Designing a minibinder against a Crp/Fnr family regulator

The target is a Crp/Fnr family transcriptional regulator from a Candidatus Competibacteraceae bacterium, possibly a single domain of it: MSQQDPLATISLFAELAVTERAALYERCLTQVVPKNAVLITEGDHADSLYLILSGAVKVYACDEDGKEVLLNMLGPGEYFGELAIIDEEPRSASVMAIQPCRLLIIKRQDFFACLQRNHTIAISLLQVLARRLRQQTDHTKNLVLLGVYQRVVKLLQELAEERDGVLVVSGVSQQQLADQVYASREMITLIMKELKAGGYIDADRKRIIIRKRLPAKW

The 69-residue starting binder is: SSKDSIIKILEKFSSSNNREGKAILKLLLFMAKDKDNPEDFKKGIKVLLKTVKDNPDISKVLKKLLEEL

Predicted starting complex, target first:
């Protein structure tokens, strides 16, 4: 049953007419990969996305020190690689098979042609992405905090001025930091507390002194 | 025009570091350029706002878009 209509197993396309799924499937490439195959390398140019028919993959990125950070794990019925074809940026993360996988590959132009003909599918895609964003919750809080942490580090480095041989950030409150990195004040307080406890910064009412190179991740 | 204002808002805020949030904004931009279904676009924004109300990166942009509509 599902071998004759494989896109029906993918929730994003399950509401397409059977003929529309069949037409899209005819444009897909099928790929079978072993465990540990690297499917996407961070920084590569993207022109396609992948649908998982069977198996599982991990999504990960590397920090400045080369340490891998697990961002997500995906299984049958799910998809990956869509972000880079949507935002037209290089791949932001790497993807590796953690089991043998059977995949379908959809080229960018075929994907967007499908969305243009099927506005309800485009809305469904928006909802899927929104639910993934919401599901990045307290269970994955470290991944959310890592994203906020990286934005805080970038902002502090941009604001820092060298004074007397040290880097100093002046004239910014924790609430202003939170506003500029689109995070809660509570997240900023946690991050600043950990940076201070680790000896990376000293802070007083007027300024933040950067004592050591800020770590790439929290 | 309202469409042009919406496009400018979406282009300004498409630099989110969260890739799902960025993709959402880029898809909204894709839909905003399609003249055939402006009411579907507005409905999509309202449904999204209910789902991501606790995410300040996206909800701020969605609320600003509704103000322009």
């Amino acid at each position: 049953m599902s071998q004759q209509d494989p896109l029906a197993t993918i929730s994003l396309f399950a509401e397409l007419a059977v003929t529309e799924r069949a037409a899209l499937y005819e444009r897909c490439l099928t790929q079978v990969v072993p465990k540990n195959a690297v499917l996407i390398t961070e920084g590569d140019h993207a022109d396609s996305l992948y649908l998982i028919l069977s198996g599982a993959v991990k999504v990960y990125a590397c920090d400045e020190d080369g340490k891998e950070v697990l961002l997500n794990m995906l299984g049958p019925g799910e998809y990956f690689g869509e972000l880079a074809i949507i935002d037209e940026e290089p791949r932001s993360a790497s993807v590796m098979a953690i089991q043998p996988c059977r995949l379908l590959i959809i080229k960018r132009q075929d994907f967007f042609a499908c969305l243009q003909r099927n506005h309800t599918i485009a809305i469904s895609l928006l909802q899927v992405l929104a639910r993934r964003l919401r599901q990045q919750t307290d269970h994955t809080k470290n991944l959310v905090l890592l994203g906020v942490y990286q934005r805080v580090v970038k902002l502090l480095q941009e604001l820092a001025e060298e004074r007397d041989g040290v880097l100093v950030v002046s004239g910014v409150s924790q609430q202003q930091l939170a506003d500029q990195v689109y995070a809660s004040r509570e997240m900023i307080t946690l991050i600043m507390k950990e940076l201070k406890a680790g000896g990376y910064i000293d802070a007083d009412r007027k300024r933040i002194i950067i004592r050591k190179r800020l770590p790439a991740k929290w | 025009s309202s469409k042009d204002s919406i496009i400018k808002i979406l282009e300004k805020f498409s630099s989110s570091n969260n890739r799902e949030g960025k993709a959402i904004l880029k898809l909204l931009l894709f839909m905003a350029k399609d003249k055939d279904n402006p009411e579907d676009f507005k409905k999509g924004i309202k449904v999204l706002l209910k789902t991501v109300k606790d995410n300040p990166d996206i909800s701020k942009v969605l609320k600003k878009l509704l103000e322009e509509l």

The binder's second and third helices lie against a largely helical site. There the target presents nonpolar Ile86, Phe112, Leu125, Leu126, Leu129 and Leu133, acidic Asp87 and Glu89, and polar His119, Arg132 and Gln136. All structures and binding effects here are computed, not measured. Each variant is compared with the parent sequence, the best design so far, and every swap is in the binder.

Q: What does L27K+D34M do?

A: It is predicted to impair binding severely, and no reliable complex emerges. In the parent, binder Leu27 rests against target Ile86, Leu125 and Leu126, while binder Asp34 hydrogen-bonds to target His119. Burying lysine's charge among nonpolar groups is probably costly, though the methionine may contribute.

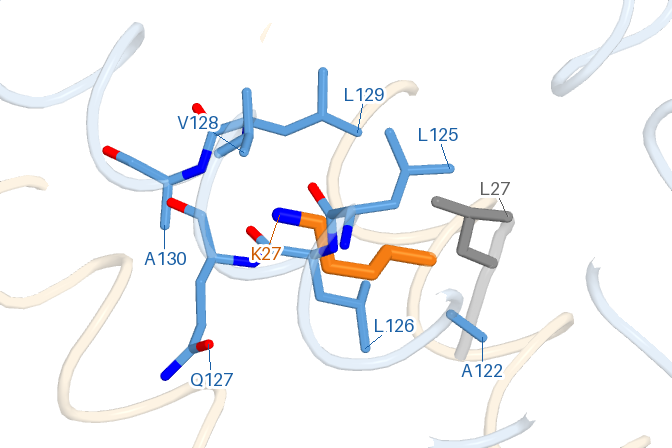
L27K overlaid on the parent's pose near target Leu125, Leu126 and Leu129, with the old side chain gray, the new one orange and target residues blue. Each close-up shows one of several predicted models, with close polar atoms joined by dashes; a bond that most other predictions lack is treated as absent in the text.

Q: How does E20D+A23R fare?

A: It ranks worse. Binder Asp20 forms a salt bridge with target Arg132 but gives up glutamate's hydrogen bond to Gln136. Binder Arg23, replacing an alanine against target Ile86, pairs with Asp87 yet also approaches Arg132, where repulsion may offset the gain.

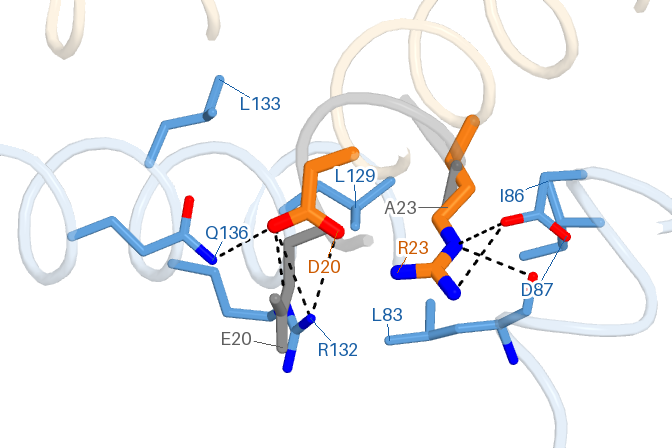
E20D+A23R with target Ile86, Asp87, Arg132 and Gln136.

Q: And I24M+K26F?

A: The predicted effect is negative. Binder Met24 touches the same target Leu126, Leu129 and Ala130 as isoleucine does. Binder Phe26 stays against target Asp87, but without lysine's complementary charge. That mismatch, or the loss of contacts with target His119 elsewhere, might explain the result.

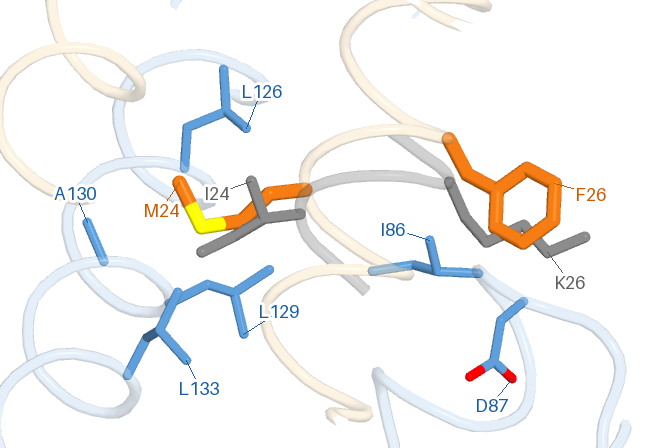
I24M+K26F with target Asp87, Leu126, Leu129 and Ala130.

Q: What comes of E20D+F30V?

A: This variant ranks worse. Binder Asp20 again trades the bond to target Gln136 for a salt bridge with Arg132. Binder Phe30 spans target Phe112, Leu115 and Gln116, whereas valine reaches only Gln116, plausibly leaving a nonpolar patch underfilled.

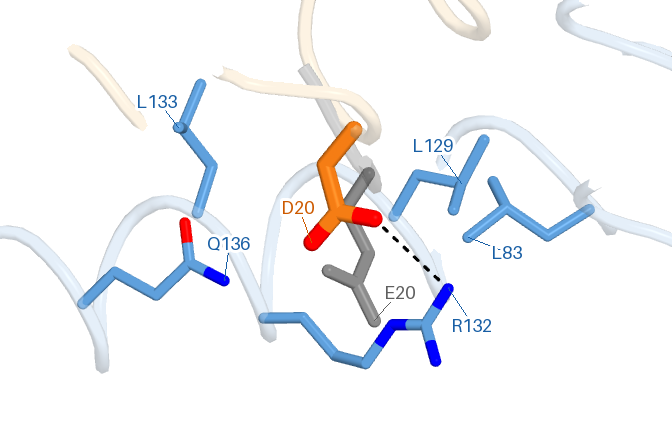
E20D with target Leu129, Arg132 and Gln136.

Q: How does R19K+E20K+D40E compare?

A: It ranks far worse, with no dependable binding arrangement. The parent's Arg19 pairs with target Asp87, its Glu20 lies against target Arg132, and its Asp40 only grazes the target. Changing both charged partners may be disruptive, but the swaps cannot be separated.

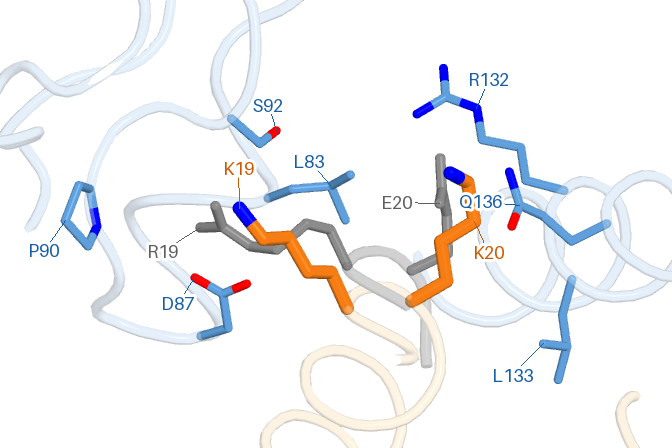
R19K+E20K with target Asp87, Arg132 and Gln136.

Q: What about D34N+V52T+D57N?

A: These swaps are predicted to impair binding. Binder Asn34 loses aspartate's hydrogen bond to target His119, and the more polar Thr52 loses valine's contact with target Ala130. Either loss could matter. Binder position 57 makes no lasting contact in either form.

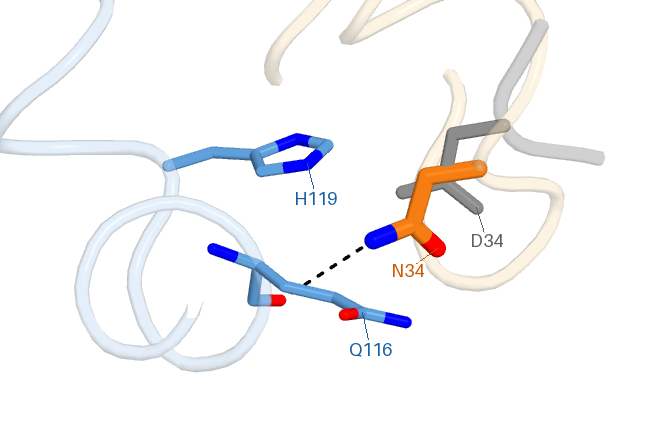
D34N with target Gln116 and His119.

Q: Where does A23D+D57E land?

A: Its predicted effect is strongly negative, and the binder cannot be placed with confidence. Binder Ala23 sits against target Ile86, so aspartate would put a charge on a nonpolar surface beside acidic Asp87. That seems a likelier cause than the swap at binder position 57, away from the interface.

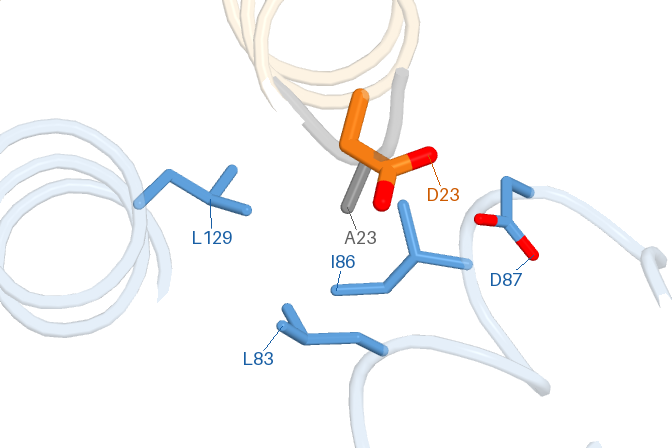
A23D with target Leu83, Ile86, Asp87 and Leu129.

Q: What happens with L27V+K53P?

A: It ranks better and becomes the parent sequence. Binder Val27 keeps target Leu125 and Leu126 but lets go of Ile86. Binder Pro53, like the lysine it replaces, has no stable target contact, though it may stiffen its loop. Elsewhere, binder Arg19, Ala23 and Val52 gain contacts with target Glu89, Leu129 and Arg134, respectively. Either swap could drive this resettling.

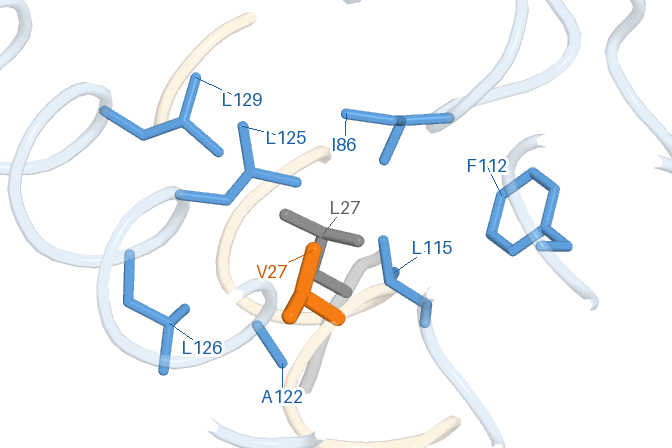
L27V with target Ile86, Leu125 and Leu126.

Q: How does K26R+K43V+P53E perform?

A: It ranks far worse and yields no trustworthy complex. In the parent, Lys26 merely brushes the target around Asp87, Lys43 lies against target Ile123, and Pro53 makes no persistent contact. These modest contacts do not explain so large a drop.

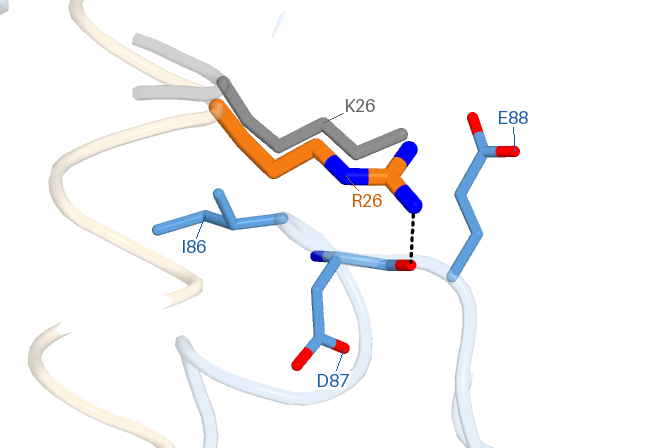
K26R with target Ile86, Asp87 and Glu88.

Q: What follows from R19Y+I24A+N55H?

A: The predicted effect is strongly negative. Binder Arg19 forms salt bridges with target Asp87 and Glu89 and a hydrogen bond to the Pro90 backbone, whereas uncharged tyrosine only rests on Ser92. Binder Ala24 retains target Leu129 but loses Leu126 and Ala130, and binder His55 loses asparagine's bond to target Thr137. All three losses may count.

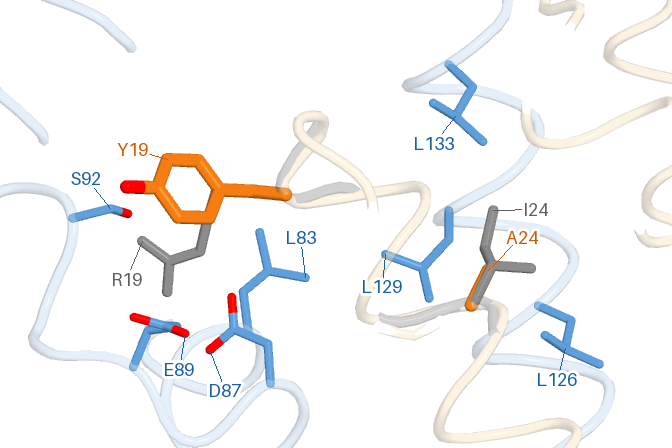
R19Y+I24A with target Asp87, Glu89, Ser92, Leu126 and Leu129.

Q: What is the effect of A23R+D34E?

A: The variant ranks worse. Binder Arg23 again pairs with target Asp87 while crowding the like-charged Arg132. The longer Glu34 moves the binder's hydrogen bond from target His119 to Gln116. Both Arg23 variants fall behind, suggesting that an extra salt bridge may not repay the bulk and repulsion.

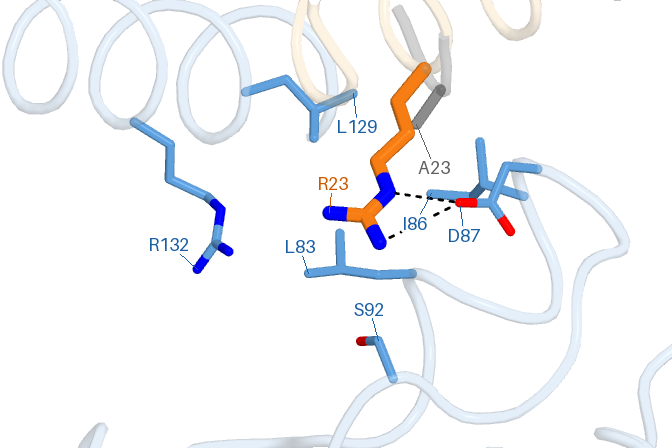
A23R with target Ile86, Asp87, Leu129 and Arg132.

Q: And R19K+D40A?

A: This pair is predicted to impair binding sharply. Binder Lys19 keeps its charge but touches only target Ser92, losing arginine's bonds to Asp87, Glu89 and Pro90. Binder Ala40 still contacts target His119, as aspartate does. The likelier cause is losing arginine's branched tip, which can donate hydrogen bonds in several directions.

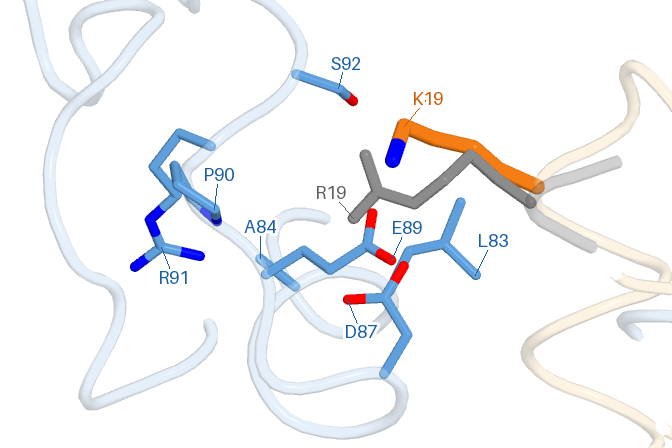
R19K with target Asp87, Glu89, Pro90 and Ser92.

Q: How does E20K+K26A+V52M turn out?

A: It ranks worse. Binder Lys20 preserves the bond to target Gln136 but brings positive charge beside Arg132, which is probably unfavorable. Binder Ala26, like lysine, hardly reaches the target, and Met52 stays near target Ala130 and Arg134. Binder Arg19 and Lys22 also lose contact with target Glu89.

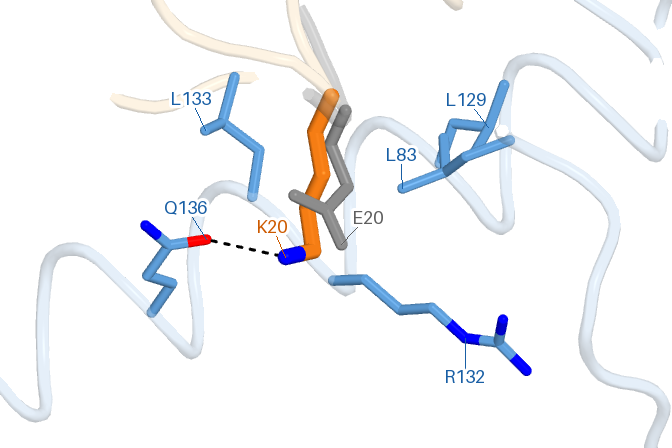
E20K with target Leu83, Arg132, Leu133 and Gln136.

Q: What does K35D+V47M do?

A: It is predicted to improve binding, and both swaps carry forward. Binder Met47 keeps valine's contact with target Gln127 and extends to Leu126, plausibly adding nonpolar burial. Binder position 35 has no stable contact before or after, though its charge reversal could contribute. Contacts with target Glu89 disappear here too, so they appear dispensable.

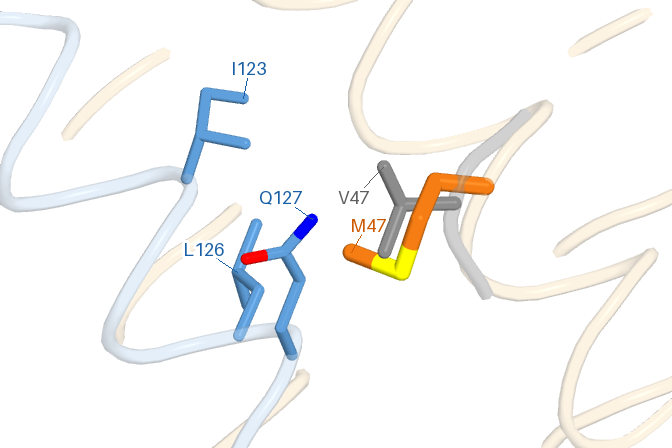
V47M with target Ile123, Leu126 and Gln127.

Q: How does V27I+D34S+P38F compare?

A: The predicted effect is positive, and these swaps are kept. In this parent, Val27 touches target Ile86 and Leu126; the larger isoleucine adds Ala122 and Leu125. Binder Ser34 restores the hydrogen bond to target His119, which aspartate no longer makes. Binder position 38 remains off the interface. Fuller packing and the regained bond may both help.

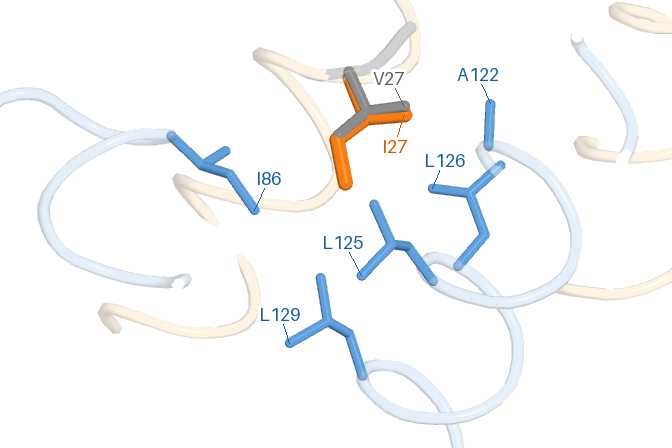
V27I with target Ile86, Ala122, Leu125 and Leu126.

This last variant is the best overall and ranks far better than the start, with a confidently predicted interface. It carries L27I+D34S+K35D+P38F+V47M+K53P: SSKDSIIKILEKFSSSNNREGKAILKILLFMAKSDDNFEDFKKGIKMLLKTVPDNPDISKVLKKLLEEL

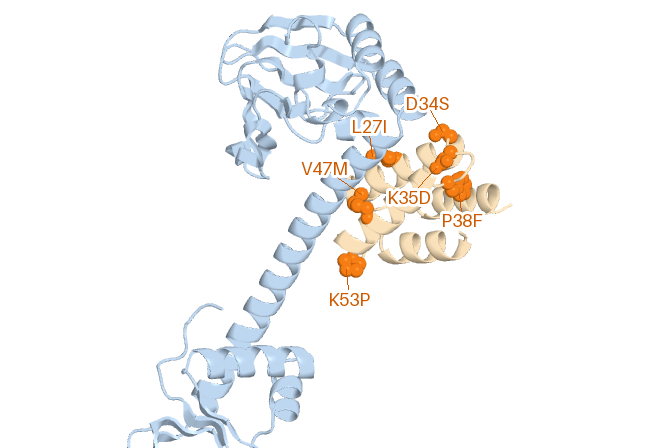
The final complex, with the target pale blue, the binder pale orange and side chains that differ from the start as orange spheres.

What does this target want? Since swaps always come in groups, preferences at single positions are inferences. The predictions favor a nonpolar core around target Leu126, formed by binder Ile24, Ile27, Leu28, Met47 and Leu48. Small Ala23 fits against target Ile86, and aromatic Phe30 covers target Phe112 and Leu115.

Around that core, they favor arginine at binder position 19, facing target Asp87 and the Pro90 backbone. Glutamate at 20 suits target Arg132 and Gln136, and a short hydrogen-bonding side chain such as serine at 34 suits target His119. They argue against charges at binder positions 23 and 27, shrinking Ile24 or Phe30, and replacing Arg19, even with lysine.